How does a small protein grip a surface that is partly oily and partly charged? The site on this target, a bacterial protein of the nuclear transport factor 2 family, mixes leucines, phenylalanines and prolines with lysines and acidic residues. A binder has to cover the nonpolar groups without stranding charges away from water. Every structure here is a prediction, and every effect on binding is judged from those models, not measured.

Target sequence: MGIAENKQVVSGFIDALSSGNLKALDAALAEDATWWLPGSLPVSGTHRGKKGIFEGFLAKAGPLFQPGSLAIEVRNTIAEGDCVAVEWIARGKTVKGKPYENYYHIMFEVKNGKVQTVREYVDTLYAKEVLFS

Starting design, a 66-residue minibinder: DEDAFDLNEELLEEFRKVKSPEEALKLFKRYKKRFGGYPSALLFFEYLYEKKFGGSSEELIKIFKQ

Folding the sequences together gives this model.
Amino acid sequence: MGIAENKQVVSGFIDALSSGNLKALDAALAEDATWWLPGSLPVSGTHRGKKGIFEGFLAKAGPLFQPGSLAIEVRNTIAEGDCVAVEWIARGKTVKGKPYENYYHIMFEVKNGKVQTVREYVDTLYAKEVLFS
Amino acid sequence: DEDAFDLNEELLEEFRKVKSPEEALKLFKRYKKRFGGYPSALLFFEYLYEKKFGGSSEELIKIFKQ
């Protein structure tokens, strides 16, 4: 697939993530996809396969936000080969009522029209303080 | 502090062991009561329920809304 098609796959994935469209997220991921987060959060590390991603990461972190409150502002997208790098700001409200605003740089790899890998670089100190404590 | 995350993790682990829709609904009712109110995780459990059992999550929605 070309760079334009890879950007479209990633754009659709981000839309699904921000809207909480779990069926669209599932459809966009490769069956053996991986999603990695750095640091020492409870959800840090590599989540493998759709089951690992949904049960090990998304279902644990997503419910910490009020439904419908999460909005993703894409600031830049760069693509080469199978890679798509995205800079975004995520804003929302936690279930405890705190505002959340964090800064992300995510490397995606796209294969066969599916998101194959996600490497999610984020301010983990902020996330730990606002979401996980 | 960690109550929502820890309780949600416990629920997810128990859901993995569930073998029927009836067991899932019983588990869901138990956790709704234990938390004094259900957290905003319903969408994830509806998705997981539908994926595991192939049926409608309508009863889960009904339990949540009262």

The binder meets the site with two helices. On helix 1, F5 lies against the target's P42, K60, L64 and F132, N8 hydrogen-bonds to the backbone of target A59, and E9 and R16 pair with target K60 and E55. On helix 3, S40, A41 and F44 gather around target P63, while Y47, E50 and K51 face the region of target K23 and D26.

Each trial makes one or more swaps in the binder and is compared with the parent sequence, the best design up to that point.

Does A4→V increase predicted binding, decrease it or leave it unchanged? It increases it. The helix 1 alanine only grazes the target's L64 and V95, whereas valine rests against V95. Its two extra methyl groups probably bridge a small gap between nonpolar surfaces. V4 joins the parent sequence.

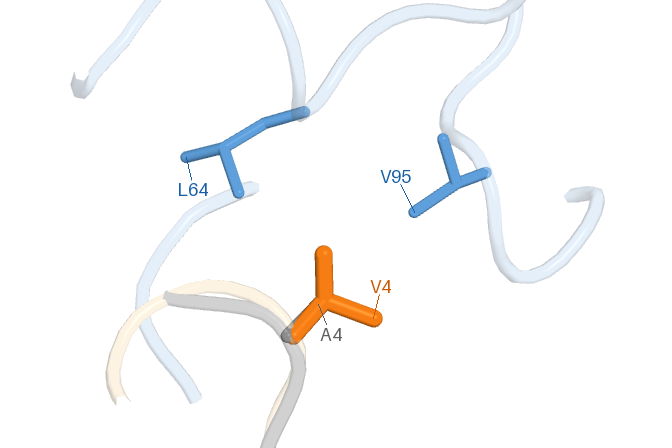
A4→V near target L64 and V95, with the old side chain in gray, the new one in orange and target residues in blue. Here and below, any dashes link polar atoms that lie close in one sampled model; the discussion ignores those that don't recur across predictions.

Do L12→H, R16→A and L48→I together raise, lower or preserve modelled binding? They lower it sharply. On helix 1, L12 lies against target A59 and K60, but the more polar histidine just brushes A59. Alanine at 16 gives up the salt bridge to target E55, while I48 on helix 3 settles against that glutamate. The helix 1 losses are plausible causes, though this trial cannot separate them. The parent sequence stands.

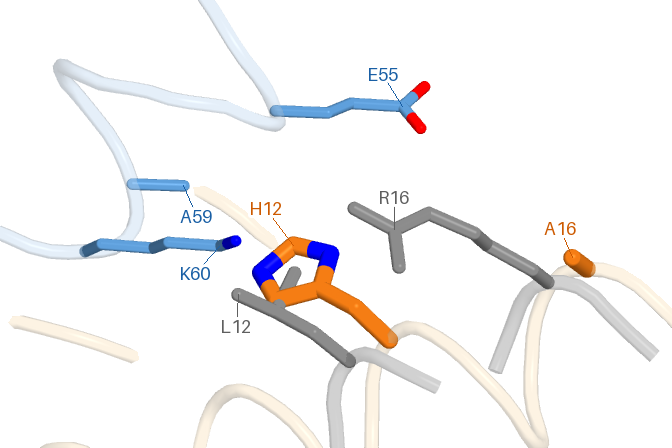
L12→H and R16→A beside target E55, A59 and K60.

Is the variant with F5→W, S40→F and Y47→I a predicted gain, a loss or neutral? A large loss, with no reliable bound arrangement. The swaps enlarge the ring that meets target P42 and L64, put a bulky group beside target P63, and remove the ring and hydroxyl facing target D26. Any of these could spoil the fit, and none is kept.

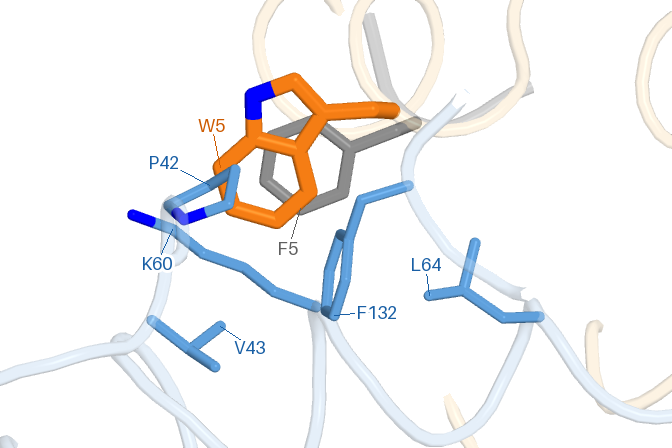
F5→W among target P42, V43, K60, L64 and F132.

Is S40→V bad news for predicted binding? No, it is good news. The helix 3 serine hydrogen-bonds to the backbone of target P63 and touches P63 and P67. Valine forfeits that bond but keeps both prolines and adds target G62, and the binder's P39 now meets P67 too. Compact nonpolar cover seems to be worth more here than the hydrogen bond. V40 is carried forward.

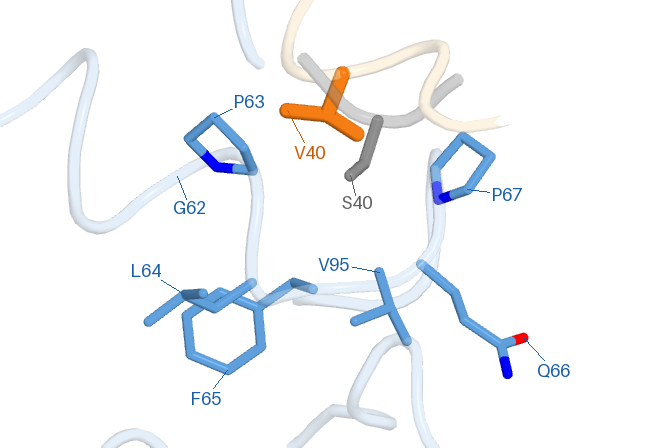
S40→V beside the target stretch from G62 to P67, with V95 also drawn.

Is the variant with V40→E, F44→H and L48→H predicted to be the better binder? No, it is predicted to be far worse, and its placement on the target is uncertain. All three swaps make helix 3 more polar. Glutamate brings a charge to the target's prolines, and histidine replaces the phenylalanine spanning target L22, L58, A59 and P63. Burying polar groups there is probably costly, but the blame cannot be divided. The swaps are dropped.

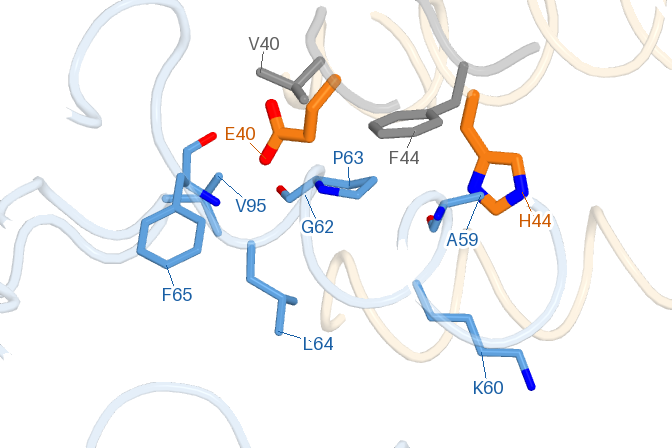
F44→H and V40→E, laid onto the parent's pose, near target A59, G62, P63 and L64.

Does Y47→F make a weaker or stronger partner in the model? Apparently neither. Without the hydroxyl, the hydrogen bond to target D26 goes, but the ring stays against target L22, D26 and F54 and also meets K23. This suggests that the ring does most of the work. The parent sequence keeps its tyrosine.

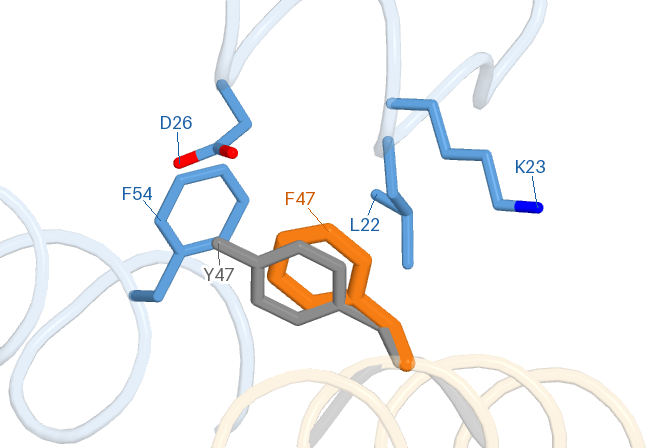
Y47→F beside target L22, K23, D26 and F54.

With P21→A, P39→K and L48→F, is computed binding increased, decreased or unchanged? Greatly decreased. Position 21, on helix 2, stays clear of the target, and lysine at 39 still meets target P67. F48 extends the leucine's contact with target E55 to F54 and A59. The binder's V4, N8 and Y38 gain contacts too, but N8 loses its hydrogen bond to the target's A59 backbone. More touching need not mean a better fit, and the variant is set aside.

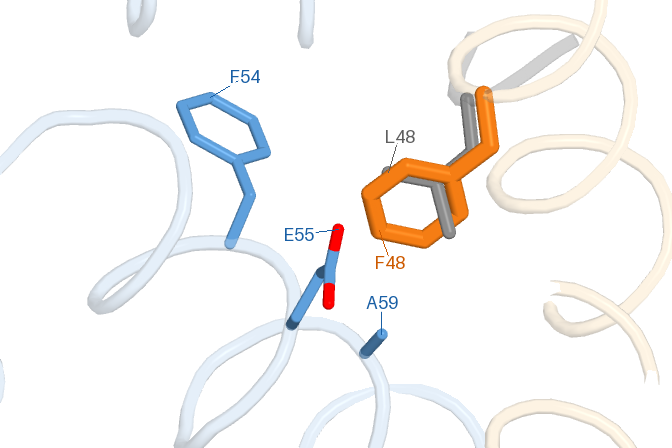
L48→F beside target F54, E55 and A59.

Does A41→L raise, lower or preserve predicted binding? It lowers it steeply. Both side chains sit against target P63, so the contacts do not explain the drop. One possibility is that helix 3 runs too close to the target here to accommodate leucine comfortably. A41 stays.

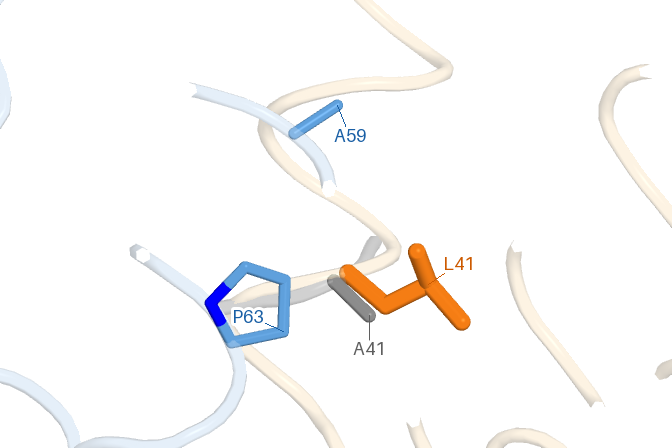
A41→L near target A59 and P63.

Do R16→Y, V40→A and A41→I amount to a modelled gain, a loss or neither? A heavy loss. Tyrosine touches and hydrogen-bonds to target E55 but cannot form arginine's salt bridge. Alanine at 40 keeps target P63 and P67 but loses G62, and isoleucine again puts bulk at 41, against P63. Each is a credible cause, and the parent sequence is unchanged.

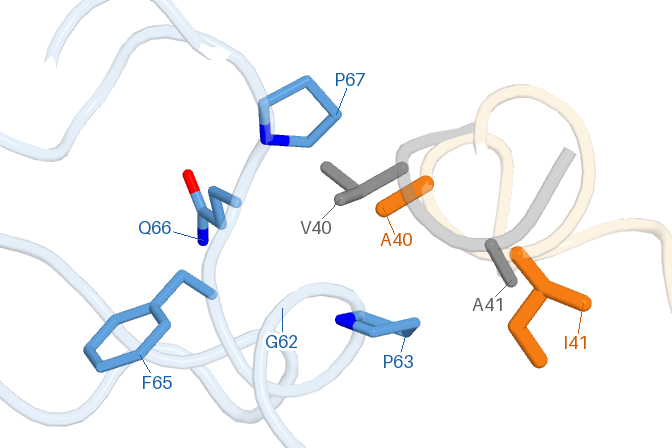
V40→A and A41→I near target G62, P63, F65, Q66 and P67.

Is P39→K on its own bad news for predicted binding? Yes, very bad. Proline rests against target P67, whereas lysine scarcely reaches it, and the binder's V40 loses touch with target G62. The rigid ring may both cover P67 and position this end of helix 3. This swap could also account for the earlier loss alongside P21→A and L48→F. P39 is retained.

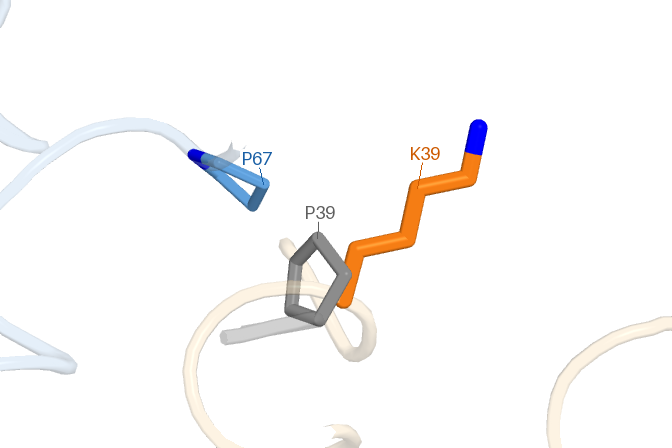
P39→K beside target P67.

Is the R16→S variant predicted to bind better? No, far worse. Arginine pairs with target E55, despite lying near the positive K60, while serine makes no lasting contact with the target. Alanine and tyrosine at 16 also appear in much poorer variants, so the long, positively charged side chain seems to matter. R16 remains.

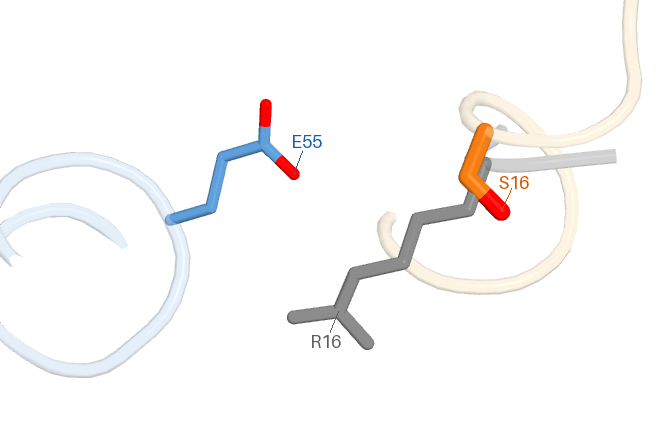
R16→S near target E55.

Is the Y47→R variant a weaker or stronger partner in the model? Much weaker, it appears, and no trustworthy pose emerges. Arginine might in principle pair with target D26, but it replaces a ring that covers target L22 and F54 and brings positive charge near K23. Since phenylalanine is tolerated, the missing ring or the added charge is a likelier cause than the missing hydroxyl. The swap is dropped.

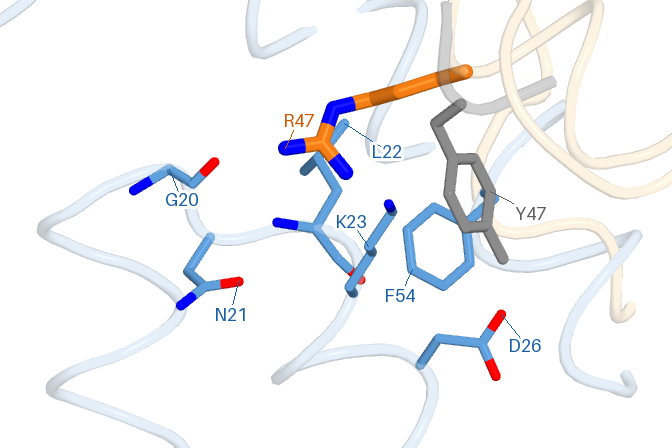
Y47→R, laid onto the parent's pose, near target L22, K23, D26 and F54.

Do L43→I, F44→Y and E50→D increase predicted binding, decrease it or leave it unchanged? They decrease it severely, leaving the pose in doubt. Each looks conservative. Yet isoleucine changes the branching of a helix 3 residue that skims target L22, tyrosine adds a hydroxyl in the nonpolar patch around target L58, and aspartate shortens the reach to target K23. No single swap can be blamed, and none is kept.

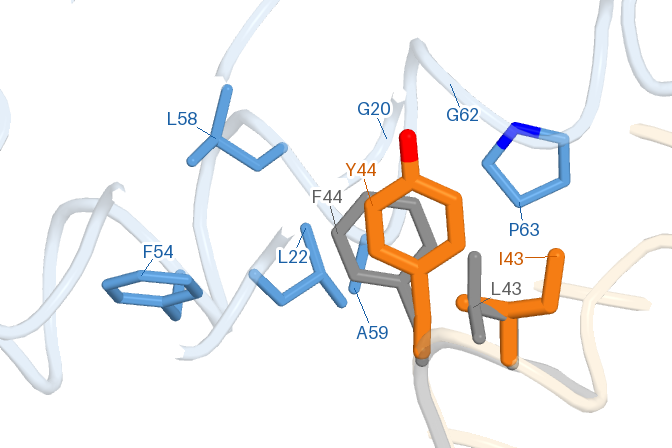
F44→Y and L43→I near target G20, L22, F54, L58, A59 and P63.

Do F5→V, E9→K and E50→K raise, lower or preserve computed binding? They lower it drastically, and the model cannot place the binder with confidence. Valine is much smaller than the ring that reaches target P42, L64 and F132. The new lysines replace the acidic partners of target K60 and K23, probably turning attraction into repulsion. These effects cannot be disentangled, and the parent sequence stands.

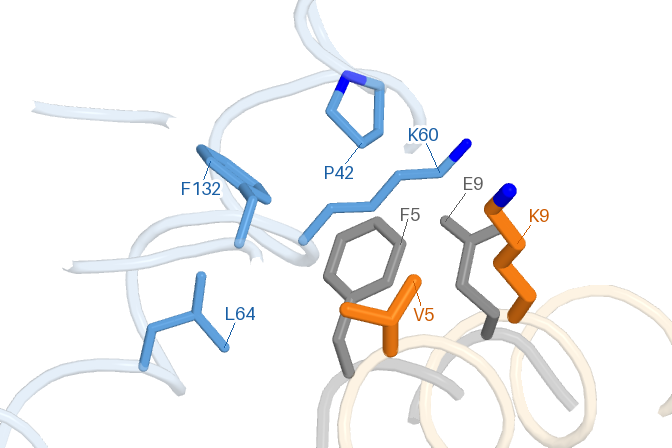
F5→V and E9→K, laid onto the parent's pose, near target P42, K60, L64 and F132.

Is F44→W a predicted gain, a loss or neutral? A large loss, without a dependable bound structure. Phenylalanine fits among target L22, L58, A59 and P63, and tryptophan is bigger and carries a polar NH. With histidine and tyrosine also found in much poorer variants, the patch seems to suit a purely nonpolar ring of phenylalanine's size. F44 stays.

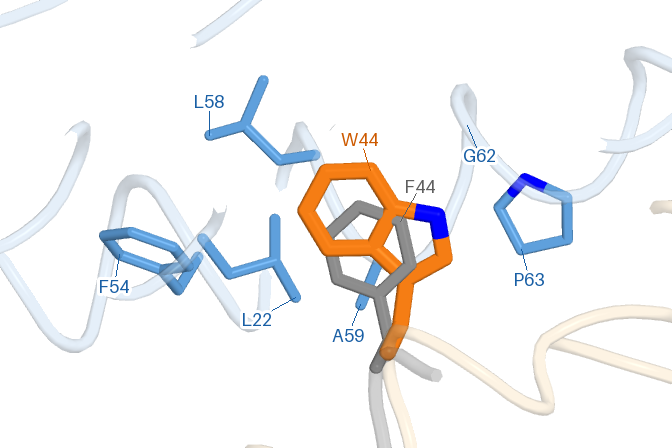
F44→W among target L22, F54, L58, A59, G62 and P63.

Is Y38→T bad news for modelled binding? Yes, seriously so. This loop tyrosine only brushes target V95, and threonine makes no stable contact, while the binder's N8 gains one with target P63. Such small changes hardly explain the result, though the ring may support the loop leading into helix 3. Y38 is kept.

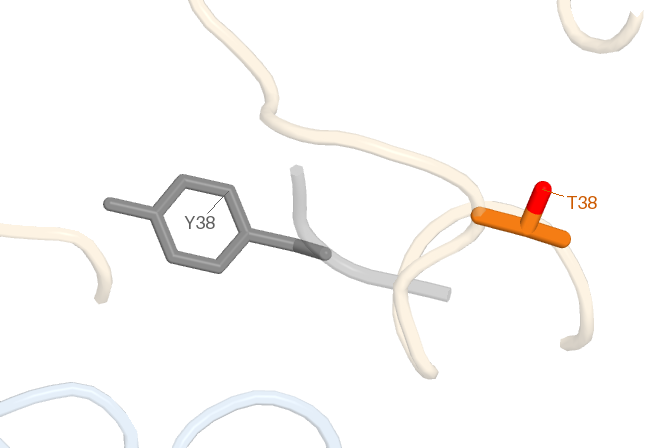
Y38→T, with the old binder laid onto the new pose and no target residue close enough to draw.

Is the I61→K variant predicted to be the better binder? No, it is predicted to be far worse. Neither residue at this helix 4 position has a lasting contact with the target, yet the binder's V40 loses target G62. The effect is presumably indirect, perhaps because a charge disturbs the packing of the binder's own helices. I61 remains.

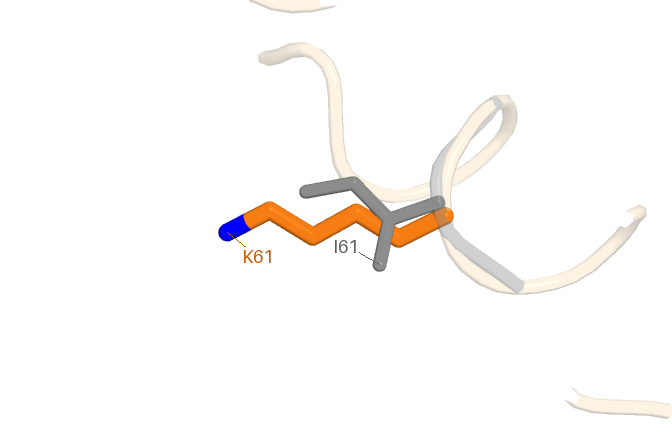
I61→K, with no target residue close enough to draw.

Do V18→T, L43→Q and Y47→F make a weaker or stronger partner in the model? Stronger, it appears. Loop position 18 stays away from the target. Where L43 only skims target L22, glutamine lies against it and hydrogen-bonds to the backbone of target G20. F47 keeps the ring contacts but gives up the hydrogen bond to target D26. The binder's K51 now also leans on D26, although it and R16 come near the target's K50 and K51, respectively. Because Y47→F alone changes little, Q43 is an attractive explanation, but no trial isolates it. All three swaps are kept.

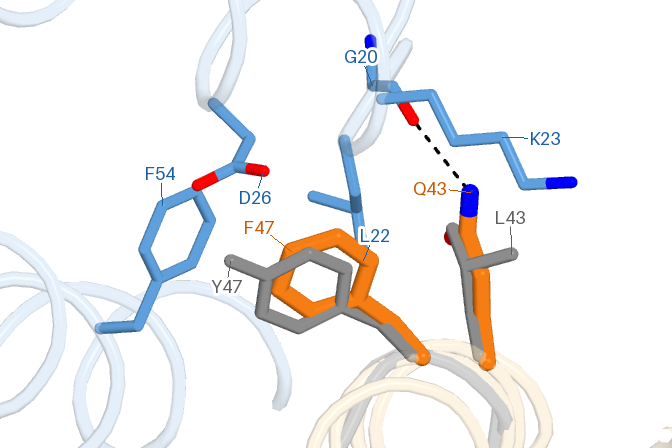
Y47→F and L43→Q beside target G20, L22, K23, D26 and F54.

This variant is the best overall. It carries A4→V, V18→T, S40→V, L43→Q and Y47→F, has a confidently modelled interface, and is predicted to bind far better than the starting design.

Final design: DEDVFDLNEELLEEFRKTKSPEEALKLFKRYKKRFGGYPVALQFFEFLYEKKFGGSSEELIKIFKQ

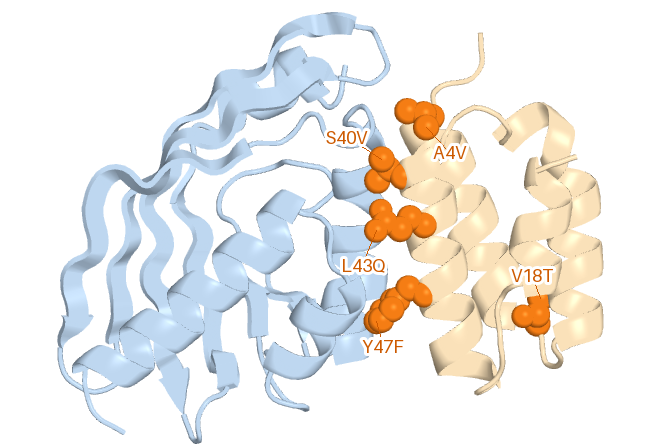
The final complex, with the target in pale blue, the binder in pale orange and the side chains that differ from the start as orange spheres.

What does this target want from a binder? The predictions favor closely fitted nonpolar side chains: phenylalanine at 44 over target L22 and L58, an aromatic ring at 47 against target F54, and valine at 4 against target V95. Around the target's P63 and P67, they favor a compact set of proline at 39, valine at 40 and alanine at 41. The binder's F5 and L12 also carry the interface, though they are changed only alongside other residues.

Among polar contacts, the clearest predicted preference is arginine at 16, paired with target E55. The best model also keeps the binder's E9 with target K60, its K51 with target D26 and its N8 on the target backbone, and adds a backbone hydrogen bond from Q43, though none of these is tested alone.

The predictions argue against extra bulk at 41 or 44 and against positive charge at 39 or 47. They also favor leaving the binder's Y38 and I61 in place, even though these have little or no contact with the target.